Substitutions in a minibinder against a DUF2087 protein

The target is a DUF2087 domain-containing protein from Micrococcales: MDRARSSDPTGVGDPAPATPPASVARFFRHGTLPVMPRRLADRDRVLAYVASRTLPVDDPVGERALTLRLAELTRDPVGLRRALVDAGLVTRTRDGAEYWRTRVTEFDAL

The starting binder has 83 residues: EIIIELREREKGSGGYSVEFIIRVRSGKAEITVRSLKTKNGENYLFARVRRGKDVILIAQELSEDMTDEEVLEAMIEVALKFL

Computed backbone of the complex, before any changes:
């Protein structure tokens, strides 16, 4: 019996863990982001984690699905979604129906 | 090594399909290019370019009136550019 499997790792694009890593953990309270960090470098890192937590690198995510995932992290999911786009981490179709990653982050499993 | 995989599938959550997938491997480079068509006829190309541990993501809108052959040619051009 041949049990050979593709060795191509499918871990590329796995979501970042729900527990925030130490580099951003201080900005989260009870799994949510109550306010955006004031320093730009911290803001960029938090947004990078959010992108890696909520969108895979390979496939688009529908607008509603992405917004629901972001709602797990914030009381302003539409604002956070906008911030991801403004940061150049995510883009979308012209009609706004589908969102996808445009940049890898330090939190992606590569 | 060049692997071309033609794939049609039903739309995901937002009503898109992946039309073509091209995977190119040469030396340290591994490049995957995918085309996507939305239900409104928008065409997109996105690619993942891996060189060792470095990964770049590319997203590009394609003309809505491109034929399948033209889409494949664009995908191959991107793969070769980053090879």
């Amino acid at each position: 019996m041949d049990r050979a499997r593709s060795s191509d790792p499918t871990g590329v694009g796995d979501p970042a863990p729900a527990t925030p890593p130490a580099s951003v953990a201080r900005f989260f309270r009870h799994g949510t982001l109550p306010v955006m960090p004031r320093r730009l470098a911290d803001r960029d890192r938090v947004l990078a984690y959010v992108a890696s937590r909520t969108l895979p690198v390979d496939d688009p995510v529908g607008e509603r699905a992405l917004t629901l995932r972001l709602a797990e992290l914030t009381r302003d999911p539409v604002g956070l979604r906008r911030a991801l786009v403004d940061a150049g981490l995510v883009t979308r179709t012209r009609d706004g129906a589908e969102y996808w990653r445009t940049r890898v982050t330090e939190f992606d499993a590569l | 090594e060049i692997i071309i995989e033609l794939r049609e599938r039903e739309k995901g959550s937002g009503g898109y399909s992946v039309e073509f997938i091209i995977r190119v491997r040469s030396g340290k480079a591994e490049i995957t290019v995918r085309s996507l068509k939305t239900k409104n006829g928008e065409n997109y190309l996105f690619a993942r370019v891996r060189r060792g541990k470095d990964v770049i993501l590319i997203a590009q809108e394609l003309s809505e009136d491109m034929t399948d052959e033209e889409v494949l040619e664009a995908m191959i051009e991107v793969a070769l550019k980053f090879l």

The binder faces the target mainly with strands 3 to 5. The site includes an acidic target loop (D58, D59, P60), a second loop (T93, R94, D95, E98), the strand residues W100 and R101, and hydrophobic V57, V104 and L110. All structures and binding effects here, however plausible, are computed and have not been measured.

Each step alters the template, meaning the best design so far, and is compared with it. Residues belong to the binder unless identified as the target's.

Step 1. R23W+N40Y+L57E sharply decreases predicted affinity, and no reliable complex is modelled. In the template, loop residue N40 hydrogen-bonds to target D95, while L57 on strand 5 lies against target V57 and R101 to V104. Putting a charge among those valines is probably costly. R23, on strand 2, has no lasting contact to lose.

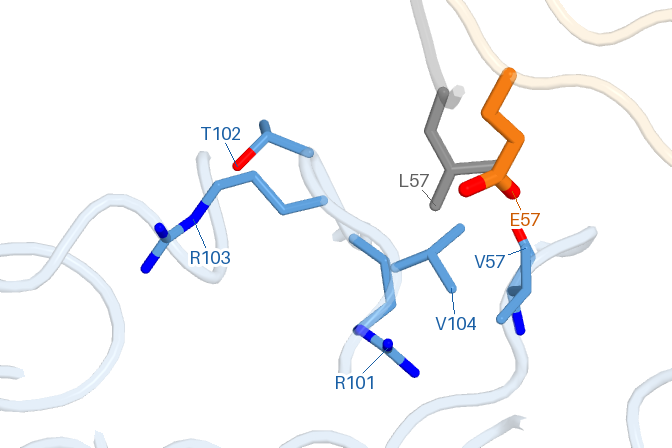
L57E beside target V57 and R101 to V104, with the old side chain gray, the new one orange and target residues blue. The close-ups each come from a single predicted structure, whose polar contacts are dashed; the discussion ignores those that don't recur across predictions.

Step 2. G14Y+R34K+L57Y is predicted to bind far more weakly, with no dependable pose. Loop residue G14 only grazes target E98, but R34 on strand 3 bonds to the backbone of target D58 and pairs with target D59. Lysine may not manage both, and tyrosine may be too bulky at 57.

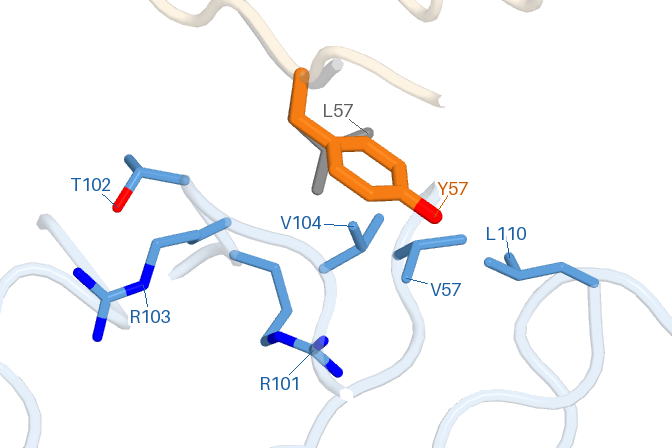
L57Y overlaid on the template's pose, near target V57, R101 to V104 and L110.

Step 3. R23L+R50K+E64L leaves predicted affinity about unchanged, and the template stays. Position 23 remains out of contact, strand 4 loses R50's faint touch on target V12 and L110, and loop residue 64 loses a salt bridge to target R94. That bridge seems dispensable, perhaps because E42 and E61 engage the same arginine.

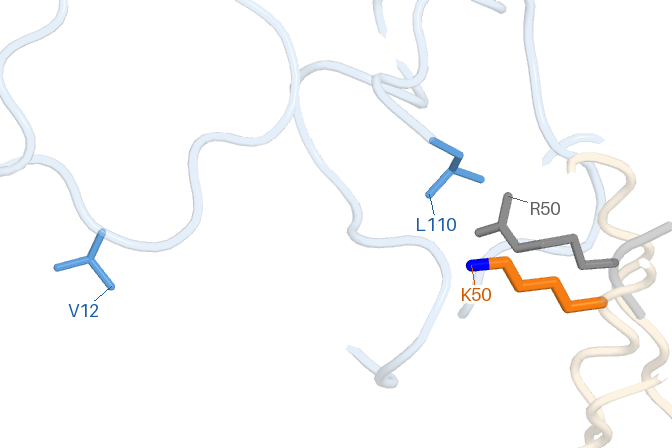
R50K with target V12 and L110.

Step 4. F46Q+E61Y is predicted to destabilize the complex greatly, leaving its geometry uncertain. F46 on strand 4 rests on target D58 and P60, and E61 on strand 5 pairs with target R94. The variant gives up both a nonpolar surface and a charge, and either could matter.

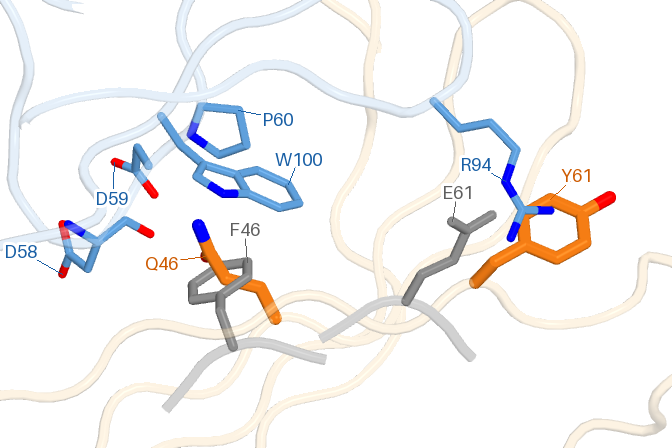
F46Q+E61Y with target D58 to P60, R94 and W100.

Step 5. With R34F+E42D+F46S, predicted affinity decreases steeply and no trustworthy pose emerges. Phenylalanine cannot reproduce R34's bonds to the target's acidic loop, and serine offers little to cover target P60. On strand 4, aspartate keeps E42's charge but may fall short of target R94.

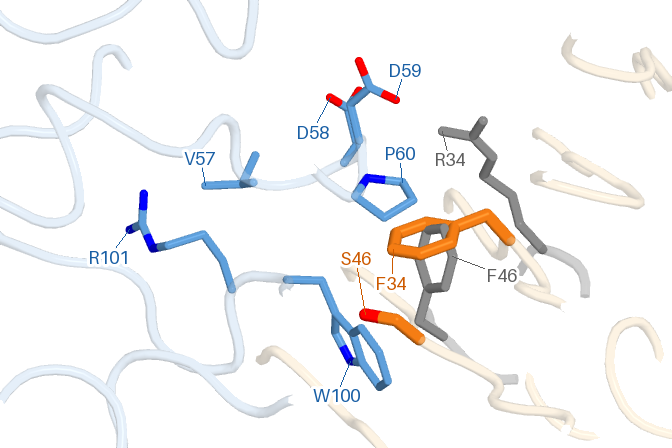
R34F+F46S with target V57 to P60, W100 and R101.

Step 6. Y16L+L57I is predicted to bind more weakly, and its placement is unresolved. The template's loop residue Y16 leans on target P60 and E98. Isoleucine preserves the greasy character of L57 but branches nearer the backbone, so shape may matter there, though Y16L could also be responsible.

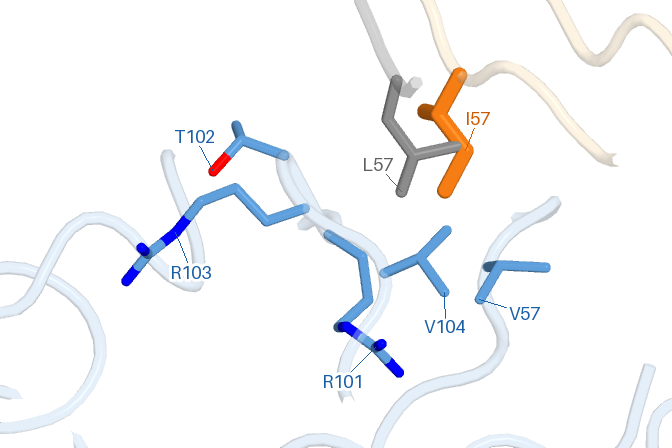
L57I with target V57 and R101 to V104.

Step 7. Y16K+R23N+L57W decreases predicted affinity, again without a reliable pose. Lysine removes the ring lying on target P60, and tryptophan may crowd the space beside target V57 and V104. Charged, aromatic and differently branched replacements for L57 have now all fared poorly, always alongside other substitutions.

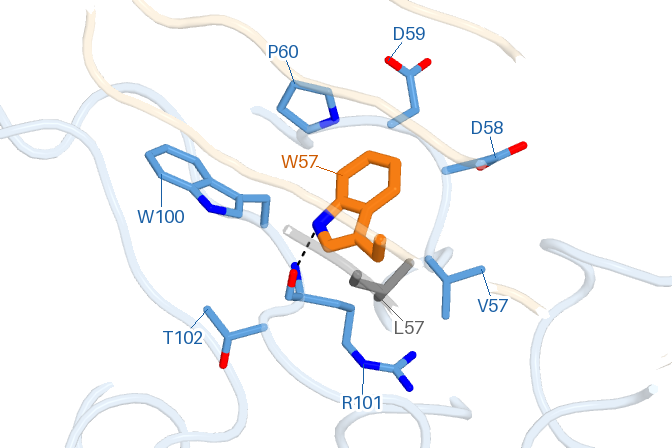
L57W with target V57 to P60 and W100 to T102.

Step 8. E42I+A59K is predicted to destabilize the complex, and the binder cannot be placed with confidence. Isoleucine avoids E42's like-charge approach to target D95 but forfeits the salt bridge to target R94. On strand 5, A59 sits against target W100, where a long lysine may not fit.

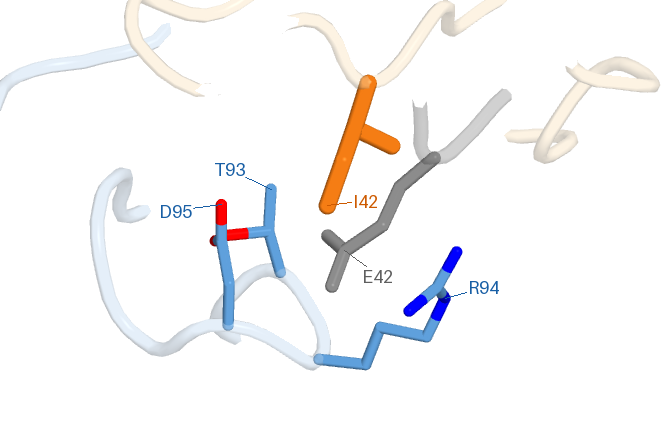
E42I with target T93, R94 and D95.

Step 9. For S13L+L36E, predicted affinity decreases greatly and no convincing pose remains. Loop residue S13 only skims target V61 and G62, whereas L36 on strand 3 covers target P60. A glutamate there would plausibly be repelled by target D58 and D59.

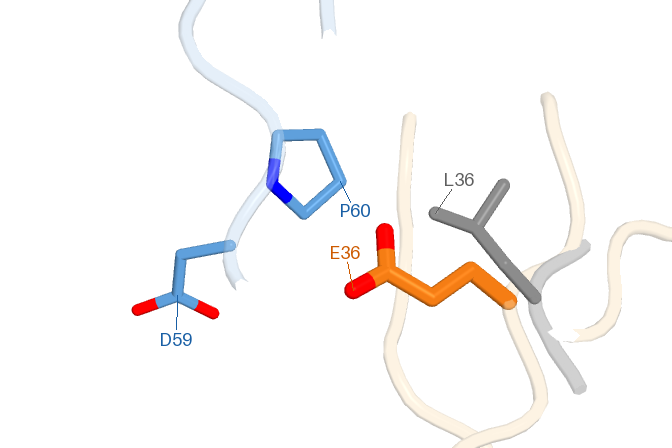
L36E with target D59 and P60.

Step 10. Y44W+V55M+A59S is predicted to bind far more tightly and becomes the template. On strand 4, W44 retains contact with target W100, though tyrosine's contacts with target T93 and the R94 backbone disappear. On strand 5, the longer M55 reaches target V57 as well as V104 and L110, and S59 adds a hydrogen bond to target W100 while staying small.

Nearby, L36 moves from target P60 to E98, Y16 also leaves that proline, and N40 and E42 settle against target D95 and T93, respectively. Fuller hydrophobic coverage and the new bond may explain the gain, but no single substitution can be credited.

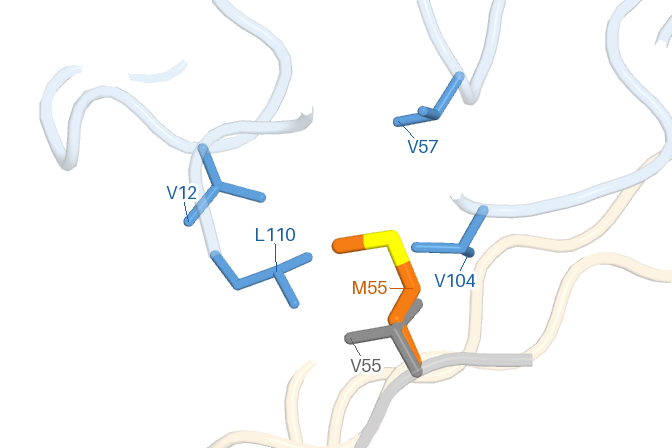
V55M with target V12, V57, V104 and L110.

Step 11. G14A+R50T+E61K decreases predicted affinity. A14 loses glycine's faint contacts, and T50 hardly reaches target V12, which R50 lies against in this template. K61 turns a salt bridge with target R94 into a meeting of positive charges, a likely penalty. S59 also loses its bond to target W100.

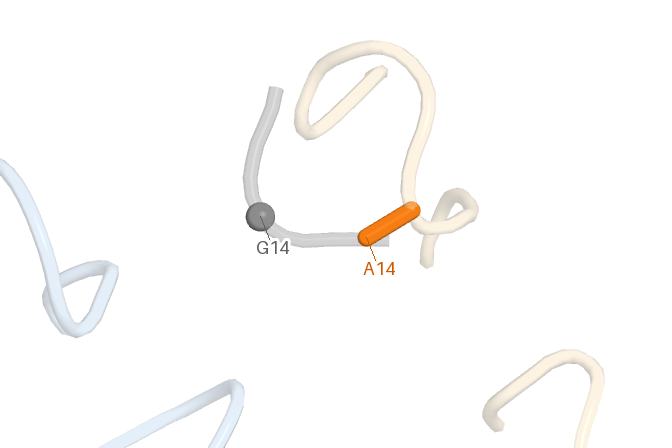
G14A with the template overlaid on the new pose, and no target residue near enough to draw.

Step 12. N40A+W44E is predicted to destabilize the complex severely, with no credible pose. Alanine cannot make N40's hydrogen bond to target D95, and glutamate is probably a poor replacement for the broad ring that meets target W100.

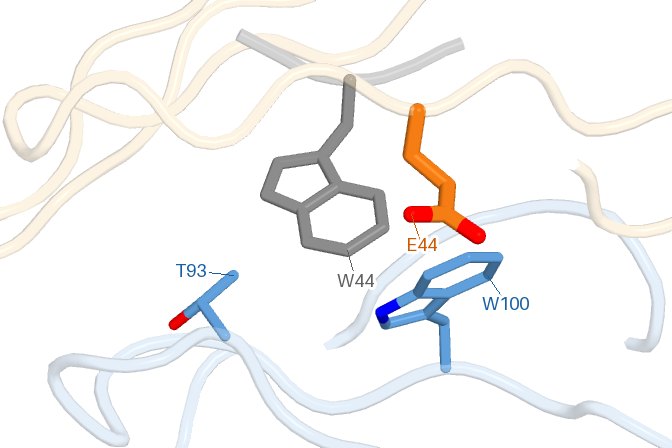
W44E with target T93 and W100.

Step 13. N40S+E42P is predicted to bind much more weakly. S40 scarcely reaches target D95. P42 still touches target R94 but loses the salt bridge, the hydrogen bonds to the backbone of target R94 and D95, and the contact with target T93. These losses seem to outweigh any relief from repulsion by target D95, and proline may also distort the strand.

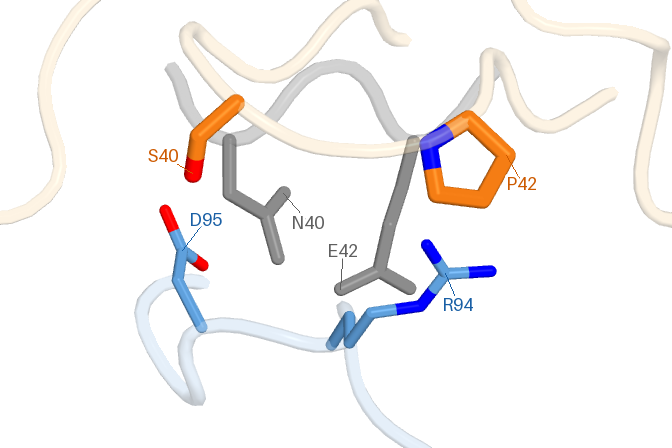
N40S+E42P near target R94 and D95, with the template overlaid on the new pose.

Step 14. With Y16S+T38F, predicted affinity increases, and both substitutions carry forward. On strand 3, T38 only brushes target T93, whereas F38 nestles among target P60, T93, E98 and W100. L36 returns from target E98 to P60. The ring's broad contact plausibly outweighs the loss of Y16's contact with target E98 and of E42's bond to the target D95 backbone. An aromatic at 16 is therefore not essential in this setting.

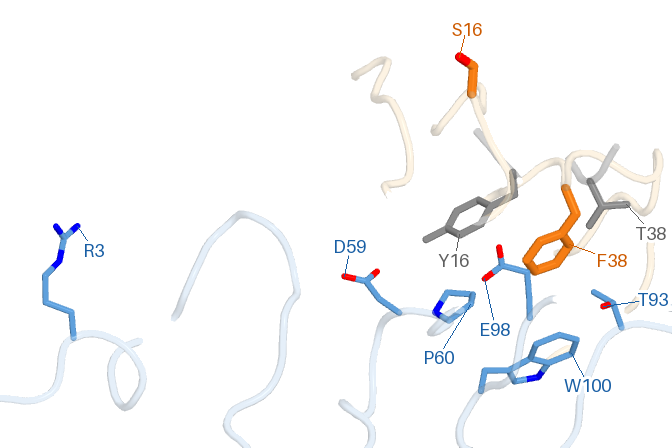
Y16S+T38F with target D59, P60, T93, E98 and W100.

Step 15. F38R+E61V decreases predicted affinity. R38 keeps target T93 and gains a salt bridge to target D95, but abandons target P60, E98 and W100. V61 loses the bridge to target R94, and N40 no longer presses against target D95. The new charge pair, even with extra contacts from R34 and L36, apparently cannot repay these losses.

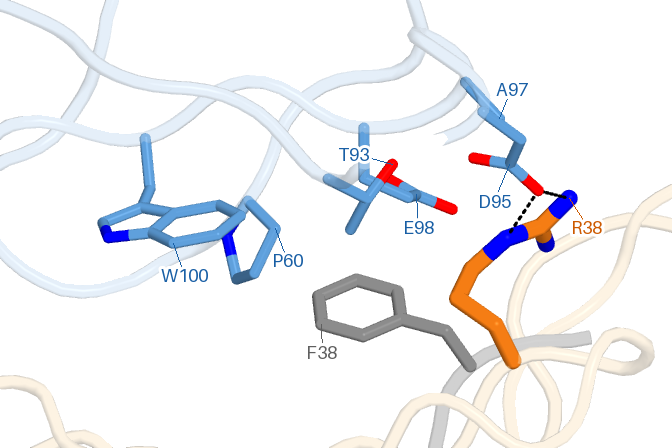
F38R with target P60, T93, D95, E98 and W100.

Step 16. L36Y+F46I is predicted to stabilize the complex and becomes the template. Y36 still covers target P60 and adds hydrogen bonds to target D59 and the D58 backbone. Unlike the glutamate of step 9, tyrosine can donate a bond to this acidic loop without bringing negative charge. I46 keeps phenylalanine's contacts with target P60 and W100, suggesting that a nonpolar side chain suffices. R34 gains a salt bridge to target D58, while S59 lies less snugly against target W100.

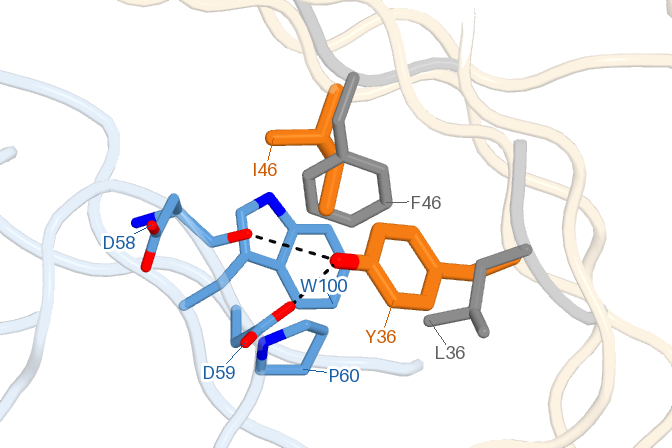
L36Y+F46I with target D58 to P60 and W100.

Step 17. W44L+I46E is predicted to bind far more weakly, with no dependable pose. Both template residues touch target W100, and I46 also meets target P60. Leucine offers less surface than tryptophan, and glutamate brings negative charge near the target's acidic loop, so both may contribute.

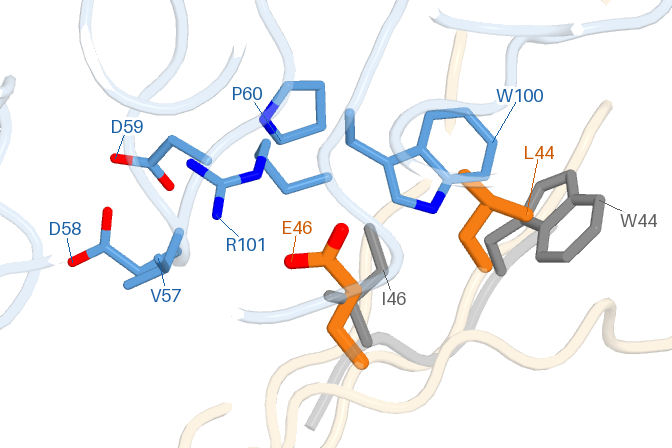
W44L+I46E overlaid on the template's pose, near target V57 to P60, W100 and R101.

The best design comes from step 16 and carries Y16S+L36Y+T38F+Y44W+F46I+V55M+A59S. It has a confidently modelled interface and is predicted to bind far more tightly than the starting binder.

Its sequence is: EIIIELREREKGSGGSSVEFIIRVRSGKAEITVRSYKFKNGENWLIARVRRGKDMILISQELSEDMTDEEVLEAMIEVALKFL

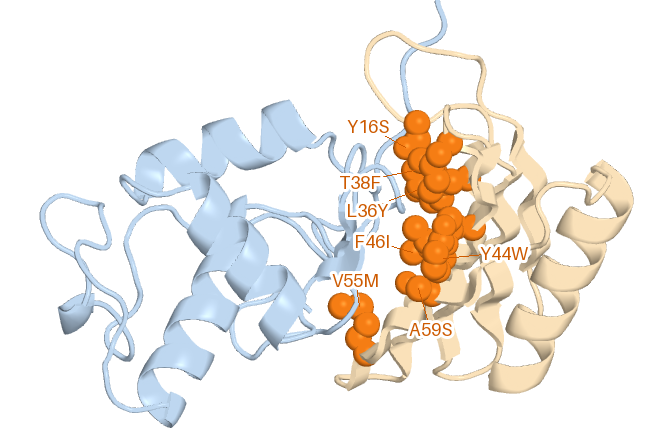
The final complex, with the target pale blue, the binder pale orange and side chains that differ from the start as orange spheres.

For this target, the predictions favor nonpolar coverage of its P60 and W100, supplied by aromatics at binder positions 38 and 44 and a hydrophobic residue at 46. A small hydrogen-bonding serine fits at 59. Methionine at 55 and leucine at 57 suit the patch around target V57 and V104, with methionine also reaching target L110.

Around this core, the favored design complements the target's charges. R34, Y36 and R48 engage target D58 and D59, E42 and E61 pair with target R94, and N40 sits against target D95. Positions 23 and 64 appear more tolerant.

The predictions argue against acidic residues at 36, 44, 46 or 57, positive charge at 38, 59 or 61, proline at 42, and replacing L57. Because every step combines substitutions, these preferences for individual positions remain inferences.